# Varying an antibody Fv against the sulfur carrier protein ThiS

The surface this antibody covers on ThiS, a sulfur carrier protein from Betaproteobacteria, is chemically mixed. Strands near the N-terminus offer an arginine and exposed backbone, a short helix presents alanine and leucine side chains, and a loop lysine forms a basic patch with an arginine near the C-terminus.

Target sequence: MEIELNGVSRQISHGSSVADLVAALSLTGKALAVAVNREVVSSNRWHEHVLESTDRVDIVRAIGGG

Starting Fv: VH: QVQLVQSGAEVKKPGASVKVSCKAFGYTFTDDLIHWVRQAPGQGLEWVGWIDPEDGETKYAQKFQGRVTMTRDTSISTAYMELSRLRSDDTAVYYCARGLMQRDRDDLDVWGQGTMVTVSS VL: DIQMTQSPSSVSASVGDRVTIACRASQDIDDFVNWYQQRPGKAPQLLIYAADKLESGVPSRFSGSGSGTDFTLTINSLQPEDFATYYCQQYSKGTSTFGGGTKLEIK

Here is the predicted structure of the unmutated complex.
């Protein structure tokens, strides 16, 4: 299925969660901020958030508390 | 201007170690990966591994596991690759390259000039 | 480890020709493929990322395609400056493997 990852169209496995995407990019355990369709997904919910075709996903390194 | 500048050529005997440096300019060093790729004379590209300068995490190609160590010094924006127990087939140009975090960490958009390492008896 | 089989190992072509270079992965790697150009005596340069995305500053005569296991780099209307060696790179699951390279010689 196709998603937009950091502004770029990408092909990923159908039924992938945010956690699966993070693992595929070898980012598991990194301090990251993830948004899907401009809404933040907290790291404790990545495993339950299933991505859908045409989702807009933004992944960046998290800046420490503010 | 984004730039990676590597240390100079090295000549080593079999059994020795070599440590190559790669200094980053023009971007925040801890934002992106540093990959190491080598090329033996007349041969293709061979991936050695990467280091994440933010936390020091490394990943090595299986062929180099146990012989390679990648480190960094964030205070001087410099990555290092050390290869031990050298043998003649380690003779190669060693490149460092930046892997952009924002895309997928492995699209190597900026390359150093290369460091020739010659291993001869 | 994931292996990349690149073909052909060399090709000879004329200015204006269309050239296609192939890479095959030993397992499904989604779109996790980049393509590089290396001119003699120079460091490699990124041409294509994510299988089919053109890197900034790369001429539009270069294009990439494929997903899964079969990938191609195409050069439309070959130019004299395209004399170089081309490499694919897979980067699925945090490791990387380059193809063996294709040397493009201009007739």
């Amino acid at each position: 299925m196709e998603i937009e990852l950091n502004g770029v169209s990408r092909q990923i496995s159908h039924g992938s969660s945010v956690a699966d995407l993070v693992a595929a990019l070898s980012l598991t355990g990194k301090a990251l901020a993830v948004a899907v369709n401009r809404e933040v997904v907290s790291s404790n919910r990545w495993h339950e958030h299933v991505l859908e075709s045409t989702d807009r996903v933004d992944i960046v390194r998290a800046i420490g508390g503010g | 201007q984004v730039q990676l500048v590597q240390s100079g050529a090295e000549v080593k005997k079999p059994g020795a170690s070599v440590k190559v440096s790669c200094k980053a300019f023009g971007y925040t060093f801890t934002d992106d990966l540093i990959h190491w790729v080598r090329q033996a004379p007349g041969q293709g590209l061979e991936w050695v591994g990467w280091i994440d300068p933010e936390d020091g995490e490394t990943k090595y190609a299986q062929k180099f596991q146990g012989r390679v160590t990648m480190t960094r010094d964030t205070s001087i924006s410099t990555a290092y690759m050390e290869l031990s127990r050298l043998r003649s087939d380690d003779t190669a140009v060693y490149y460092c390259a930046r892997g952009l975090m924002q895309r997928d960490r492995d699209d190597l958009d900026v390359w150093g000039q290369g460091t020739m390492v010659t291993v001869s008896s | 480890d994931i292996q990349m089989t690149q073909s052909p190992s060399s090709v000879s072509a004329s200015v204006g020709d269309r050239v296609t270079i192939a890479c095959r992965a030993s397992q499904d790697i989604d779109d996790f493929v980049n393509w590089y150009q290396q001119r003699p005596g120079k460091a490699p340069q990124l041409l294509i990322y994510a299988a089919d995305k053109l890197e900034s500053g790369v001429p539009s005569r270069f294009s990439g395609s494929g997903s899964g296991t079969d990938f191609t780099l195409t050069i439309n209307s070959l130019q004299p400056e395209d004399f170089a060696t081309y490499y694919c790179q897979q980067y699925s699951k945090g490791t990387s493997t380059f193809g063996g390279g294709t040397k493009l010689e201009i007739k």

Every structure and change in binding described here comes from computer prediction, with nothing measured at the bench. Binder residues carry H: or L: for the heavy or light chain, target residues have no prefix, and numbering is sequential along each chain.

In the starting model, acidic residues of CDR-H2 face K30 and R61, CDR-H3 reaches N6, R10 and L27, and the light chain lies across V8 to Q11 and the helix end at A24 and L25. Each mutant is built on the incumbent, the best design so far, and compared with it.

## L:D31F

In this binder, L:D31F is predicted to reduce binding. The CDR-L1 aspartate lies against R10 and Q11, forming a salt bridge with the former and a hydrogen bond to the backbone of the latter. Phenylalanine can supply neither polar interaction, a plausible cause, although the mutant has no reliable pose to inspect. The starting design remains the incumbent.

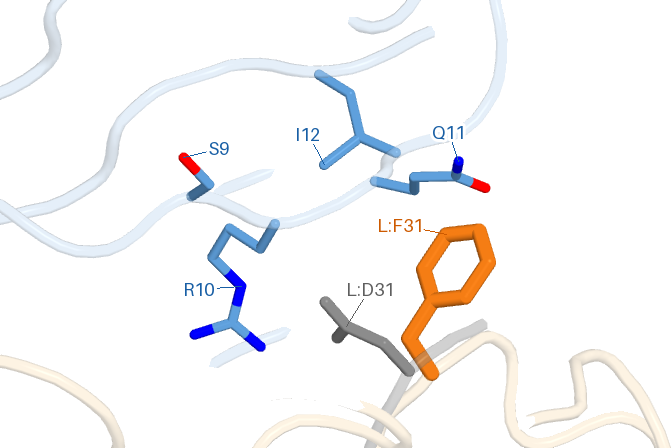
L:D31F beside target S9, R10, Q11 and I12, with the old side chain in gray, the new one in orange and target residues in blue. In every panel, a dashed line is a polar contact in that particular model; the discussion ignores those that don't recur across predictions.

## H:R103Y

What H:R103Y does to predicted binding is leave it about as it is. The CDR-H3 arginine only grazes N6, whereas tyrosine settles against L27, L32, I59, V60 and R61 and hydrogen-bonds to the R61 backbone. Nearby contacts rearrange, with H:D104 gaining L5 and H:R105 losing L27. Gains and losses may cancel, so more contact need not mean a better design. The mutation is not kept.

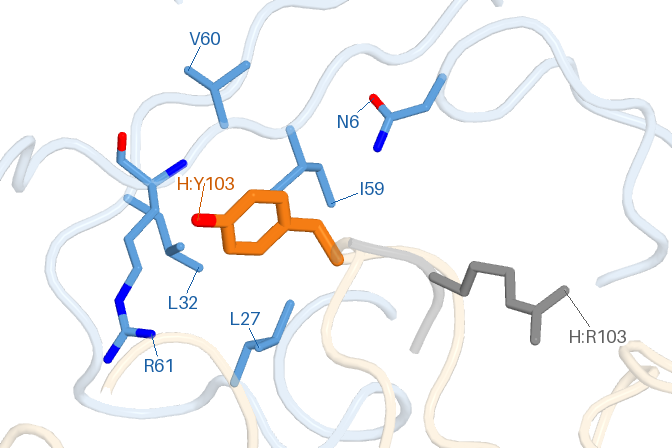
H:R103Y with target N6, L27, L32, I59, V60 and R61, the old binder overlaid on the new pose.

## H:D52S/H:M101V

If the binder takes on H:D52S/H:M101V, its engagement with the target is expected to be severely impaired. H:D52 in CDR-H2 forms salt bridges with K30 and R61, while H:M101 in CDR-H3 rests on L27 and R61. Serine removes the charge and valine shortens the hydrophobic reach. The mutant cannot be placed with confidence, and either change could contribute. The incumbent stays.

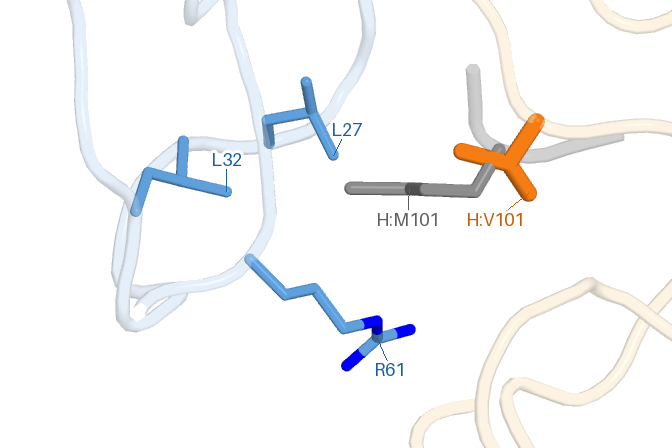
H:M101V near target L27, L32 and R61, the mutant overlaid on the earlier design's pose.

## H:D52Q

On its own, H:D52Q sharply reduces predicted binding and leaves the pose uncertain. Glutamine is polar, but it is neutral and longer than aspartate. With position 52 now isolated, a reasonable inference is that K30 and R61 favor a compact negative charge between them. The aspartate is retained.

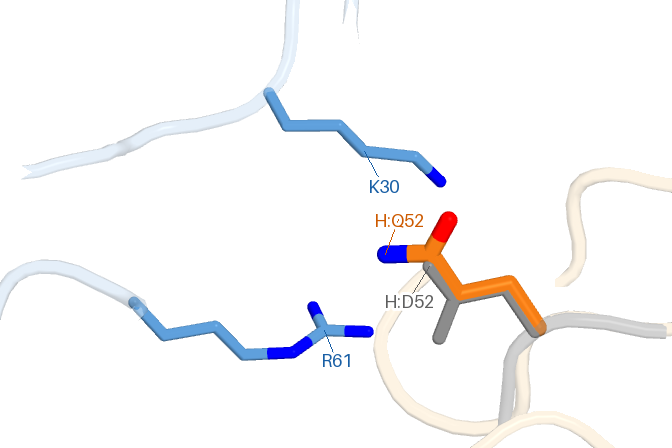
H:D52Q with target K30 and R61, the mutant overlaid on the earlier design's pose.

## L:D31V

What L:D31V does to modelled binding is weaken it, and no dependable pose emerges. Valine is much smaller than phenylalanine yet fares similarly, which argues against bulk as the sole problem. More likely, both lack the carboxylate that engages R10 and the Q11 backbone. The starting design stands.

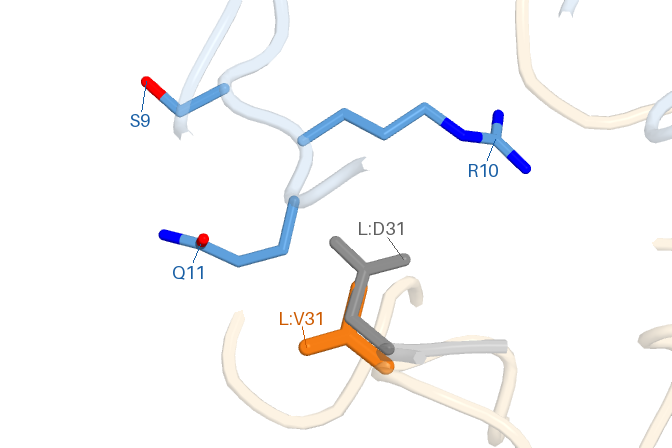
L:D31V next to target S9, R10 and Q11.

## L:S92F

With L:S92F, the binder's engagement with the target is predicted to be greatly enhanced. The CDR-L3 serine has no lasting contact, while phenylalanine lies against A24 on the helix. Alanine's small side chain leaves a shallow nonpolar surface that a ring can cover, which probably explains the gain. Elsewhere, L:K53 trades packing on S9 for a hydrogen bond, and L:G94 loses its backbone hydrogen bond to S26. This mutant becomes the incumbent.

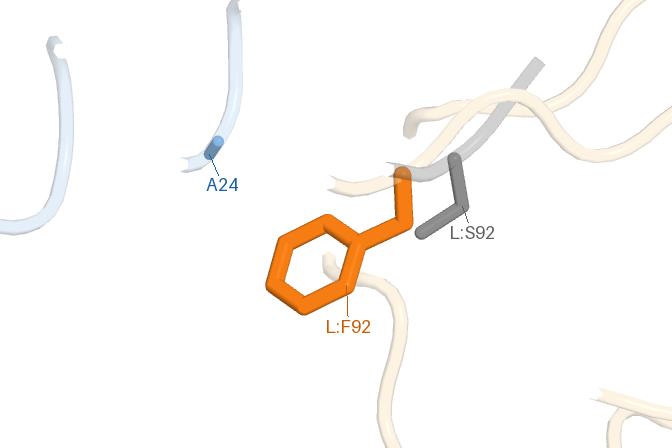
L:S92F and target A24.

## H:D55E/L:F32L

In the new incumbent, H:D55E/L:F32L greatly reduces computed binding. Glutamate keeps the charge of H:D55 in CDR-H2 but loses its salt bridge to K30, and neighboring H:E54 comes off R61. In CDR-L1, L:F32 covers A24 and L25, whereas leucine reaches only A24. Both substitutions look conservative, yet each gives up a contact, and their effects cannot be separated. Neither is kept.

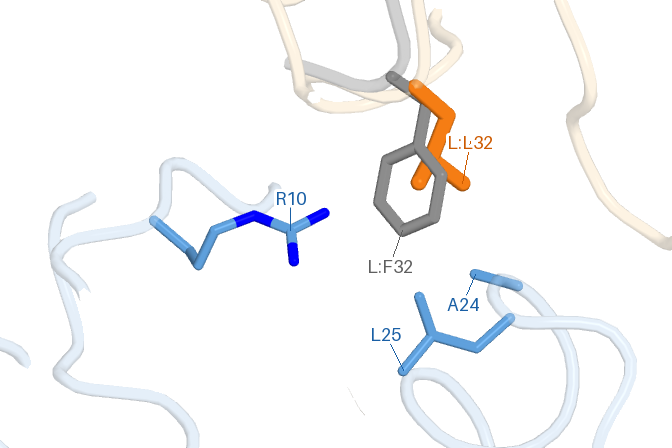
L:F32L with target R10, A24 and L25.

## H:D55P

The predicted effect of H:D55P is to weaken binding greatly. Proline removes the acid that pairs with K30 and also restricts the backbone, which might disturb the other acidic residues of CDR-H2. Without a trustworthy pose, both explanations stay open. The incumbent is unchanged.

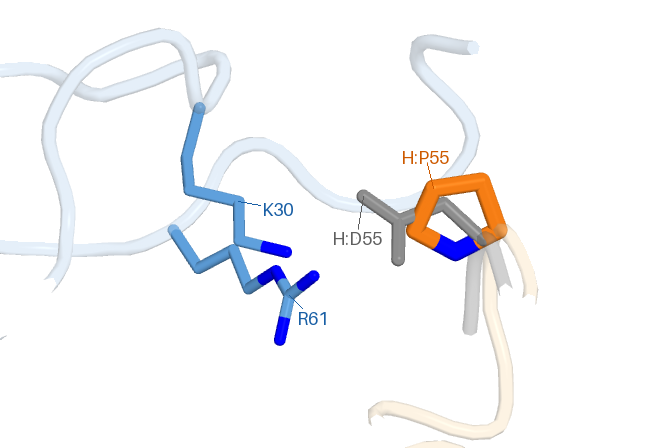
H:D55P near target K30 and R61, the mutant overlaid on the earlier design's pose.

## H:Q102L/L:D31H

If the binder takes on H:Q102L/L:D31H, its modelled engagement is impaired. In CDR-H3, glutamine hardly reaches N6, while leucine bonds to it through the backbone and nestles against L27, I59 and V60. Histidine, however, keeps only a faint touch on R10 in place of the aspartate's network with R10 and Q11. The pose shifts, and L:D30 loses I12 and S13. The new packing apparently cannot repay these losses, and the pair is dropped.

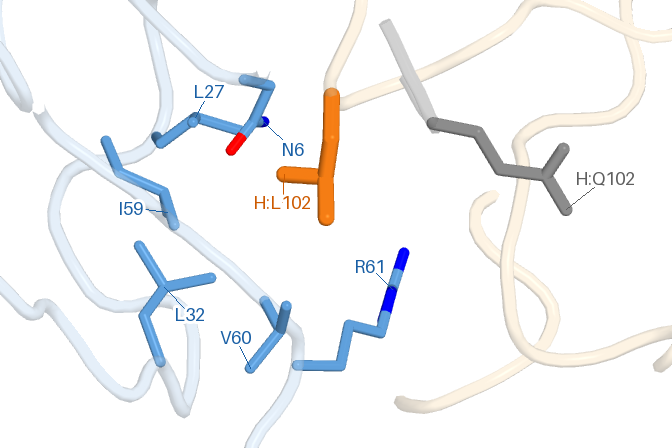
H:Q102L among target N6, L27, L32, I59, V60 and R61.

## H:W50Y/H:D104S

In this binder, H:W50Y/H:D104S is predicted to boost binding. The CDR-H2 tryptophan merely brushes S26, whereas tyrosine, with its hydroxyl, makes a hydrogen bond there. In CDR-H3, serine preserves the N6 hydrogen bond and L25 contact that aspartate makes in the incumbent, and adds packing on L5. Either change could be responsible, and both pass into the new incumbent.

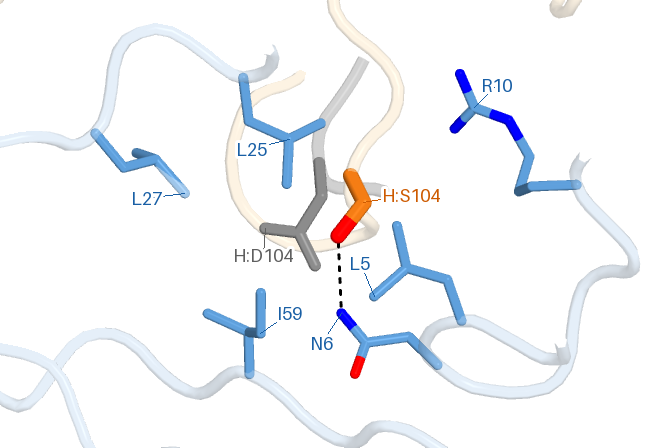
H:D104S with target L5, N6, R10, L25, L27 and I59.

## H:D31Y/H:Q102H

What H:D31Y/H:Q102H does to computed binding is leave it essentially unchanged. H:D31 in CDR-H1 has no stable partner, and tyrosine finds I63 in the target's tail, while H:E54 gains a hydrogen bond to the G64 backbone. Histidine loses the glutamine's marginal contact with N6. The glycine-rich tail may be too mobile to reward contact. The incumbent holds.

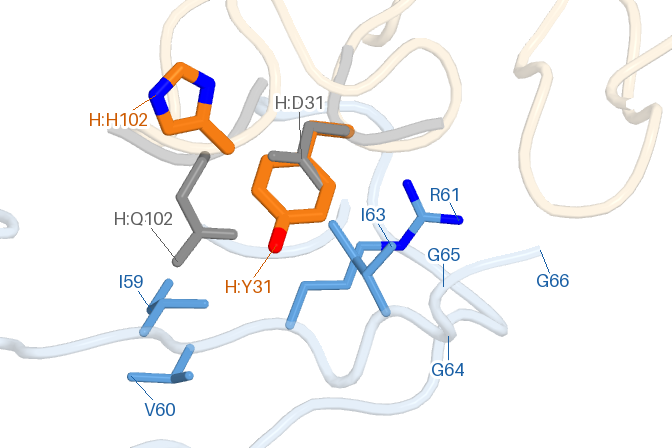
H:D31Y/H:Q102H with target I59 to R61 and I63 to G66.

## H:Q102I/L:G94N

Given H:Q102I/L:G94N, the binder is expected to engage its target far less well. Both original residues make only glancing contacts. Isoleucine adds packing on L27 and I59 and a backbone hydrogen bond to N6, and the CDR-L3 asparagine bonds to S26 through its backbone. Meanwhile H:Y50 loses its hydrogen bond to S26, H:S104 leaves L5, and L:K53 loses a hydrogen bond to S9. The new contacts may displace more useful ones. Neither mutation is carried forward.

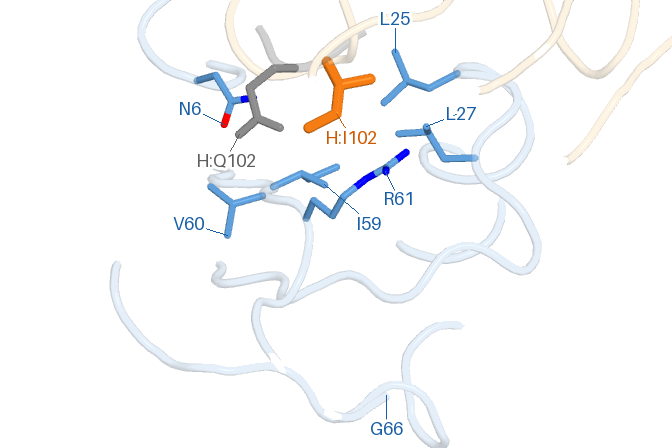
H:Q102I with nearby target residues including N6, L27 and I59.

## H:Y50R/H:D52L

Here, H:Y50R/H:D52L strongly reduces predicted binding, and the complex has no convincing pose. The mutations remove the tyrosine that bonds to S26 and the aspartate that bridges K30 and R61. They also make CDR-H2 more positive opposite a basic patch. The result fits the other substitutions at H:D52, though the arginine's share is unknown. The pair is rejected.

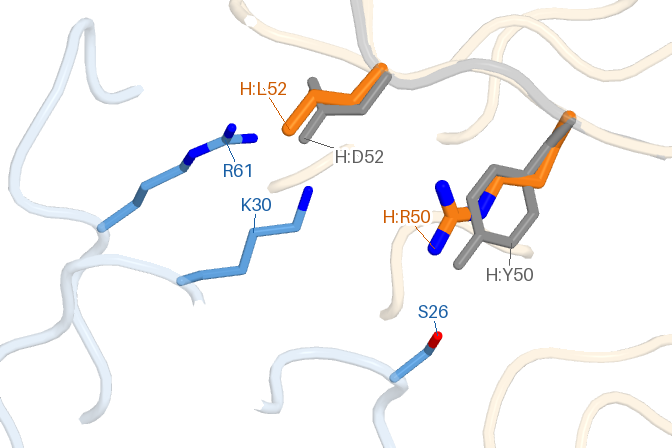
H:Y50R/H:D52L with target S26, K30 and R61, the mutant overlaid on the earlier design's pose.

## H:D31V/H:D55Q

What H:D31V/H:D55Q does to modelled binding is weaken it substantially. Neither H:D31 nor its valine replacement holds a contact with the target. Glutamine loses the H:D55 salt bridge to K30, and H:S104 loses its hydrogen bond to N6. Position 55 is the likelier cause, since the glutamate and proline mutants also fare badly, but this pair does not isolate it. The incumbent remains.

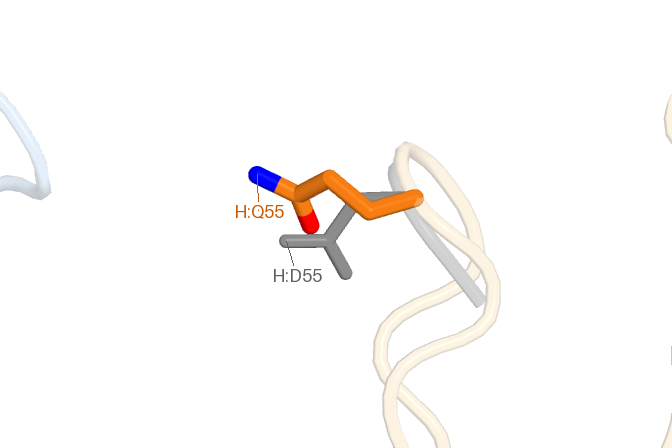
H:D55Q, the old binder overlaid on the new pose, with no target residue near enough to be drawn.

## H:E54V/H:K59F

If the binder takes on H:E54V/H:K59F, its engagement is predicted to suffer. In CDR-H2, H:E54 lies along R61 and H:K59 hydrogen-bonds to S26, but their nonpolar replacements scarcely reach those partners. CDR-H3 also loses contacts with L27, L5 and N6. This stretch of the target seems to suit long, polar side chains, and the originals stay.

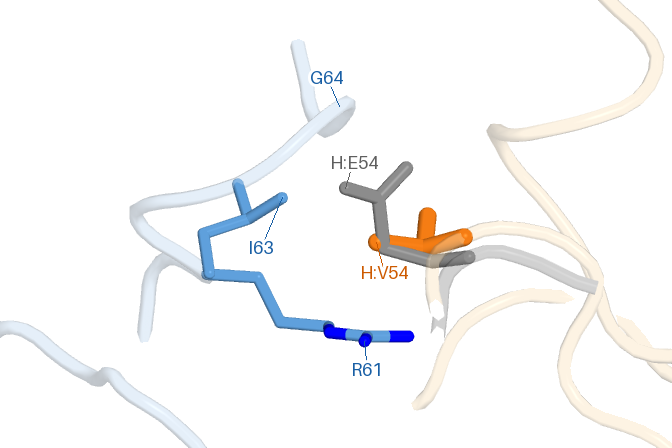
H:E54V near target R61, I63 and G64.

## H:S104D/L:D30W

In this binder, H:S104D/L:D30W boosts computed binding. L:D30 in CDR-L1 touches I12 and hydrogen-bonds to S13. Tryptophan keeps both partners and spreads over S16 and the helix residues D20, L21 and A24. Heavy position 104 returns to aspartate, which lies against L5 and N6 and bonds to R10 through its backbone. The broad indole contact is an appealing explanation, but it is not tested alone. Although H:E54 slips off R61 and L:K53 loses a hydrogen bond to S9, this mutant becomes the incumbent.

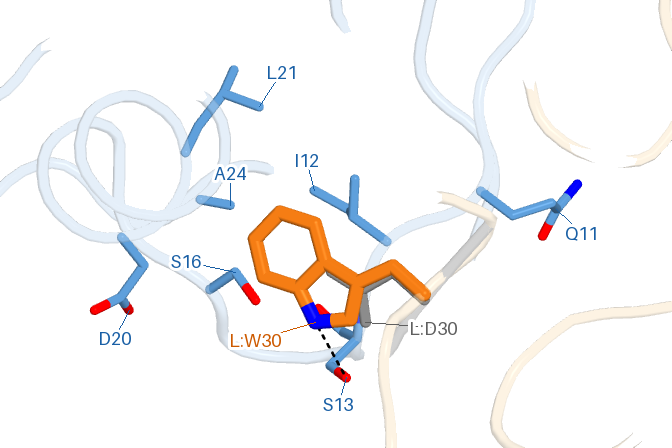
L:D30W with target Q11, I12, S13, S16, D20, L21 and A24.

## L:D31E/L:F32V

The expected effect of L:D31E/L:F32V is to weaken binding severely, with no reliable pose. Glutamate retains the charge but may overshoot the geometry that lets aspartate engage R10 and the Q11 backbone together. Valine is probably too short to replace the ring across A24 and L25. Either could account for the loss, and neither is kept.

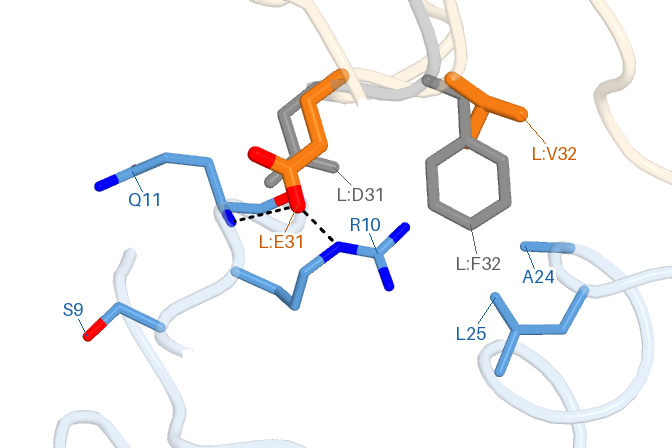
L:D31E/L:F32V with target S9, R10, Q11, A24 and L25.

## H:E57D/H:D104G

If the binder takes on H:E57D/H:D104G, its predicted engagement is roughly preserved. The shorter CDR-H2 acid still pairs with K30. Glycine gives up the packing on L5 and N6 but keeps the backbone hydrogen bond to R10, which needs no side chain. H:E54 regains R61 and H:D55 adds a salt bridge to it, perhaps in compensation. The incumbent stays.

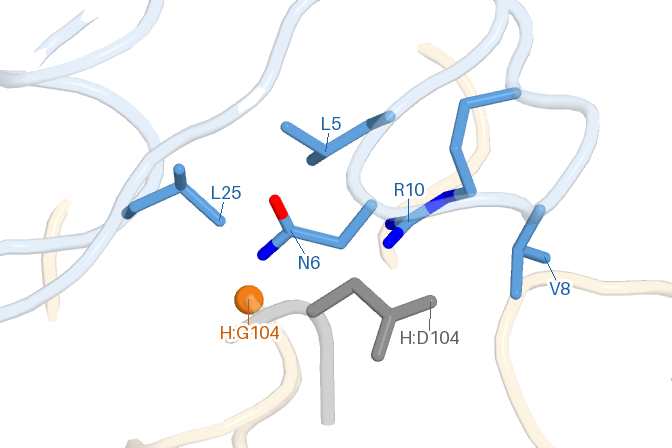
H:D104G with target L5, N6, V8, R10 and L25.

## The resulting design

The best design overall is the incumbent established by H:S104D/L:D30W. It differs from the start by H:W50Y/L:D30W/L:S92F, since heavy position 104 is aspartate again. It is predicted to bind far better than the starting Fv, and its interface is modelled with confidence.

Final Fv: VH: QVQLVQSGAEVKKPGASVKVSCKAFGYTFTDDLIHWVRQAPGQGLEWVGYIDPEDGETKYAQKFQGRVTMTRDTSISTAYMELSRLRSDDTAVYYCARGLMQRDRDDLDVWGQGTMVTVSS VL: DIQMTQSPSSVSASVGDRVTIACRASQDIWDFVNWYQQRPGKAPQLLIYAADKLESGVPSRFSGSGSGTDFTLTINSLQPEDFATYYCQQYFKGTSTFGGGTKLEIK

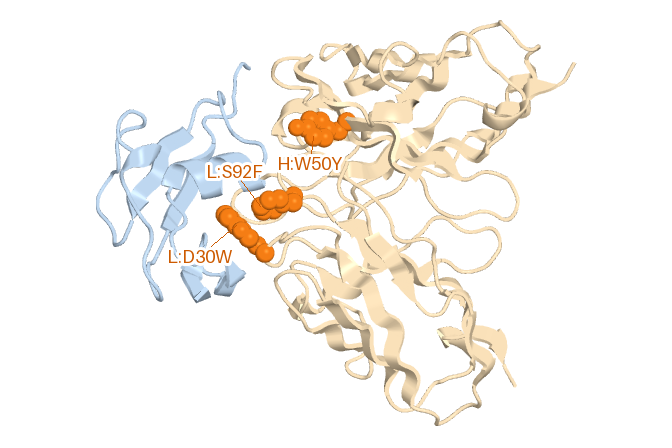
The whole final complex, with the target in pale blue, the binder in pale orange and side chains that differ from the start as orange spheres.

## What ThiS wants from a binder

Opposite K30 and R61, the predictions favor an acidic CDR-H2, with aspartate at H:52 and H:55 and either acid at H:57. Beside it, they lean toward hydrogen-bond donors for S26, as in H:Y50 and H:K59, though that evidence comes from paired mutations. Along the strand, they favor aspartate at L:31, which serves both the charge of R10 and the backbone of Q11.

Over the helix around A24, the models prefer aromatic side chains. Phenylalanine at L:92 is the clearest case, while tryptophan at L:30 and phenylalanine at L:32 draw support from double mutants. H:103 and H:104 appear more permissive.

The predictions argue against neutralizing H:D52, H:D55 or L:D31, against assuming that glutamate can stand in for them, and against shrinking the ring at L:32. They show no net reward for extra CDR-H3 packing near L27 and I59. The favored binder covers more of the helix while keeping its charged contacts in place.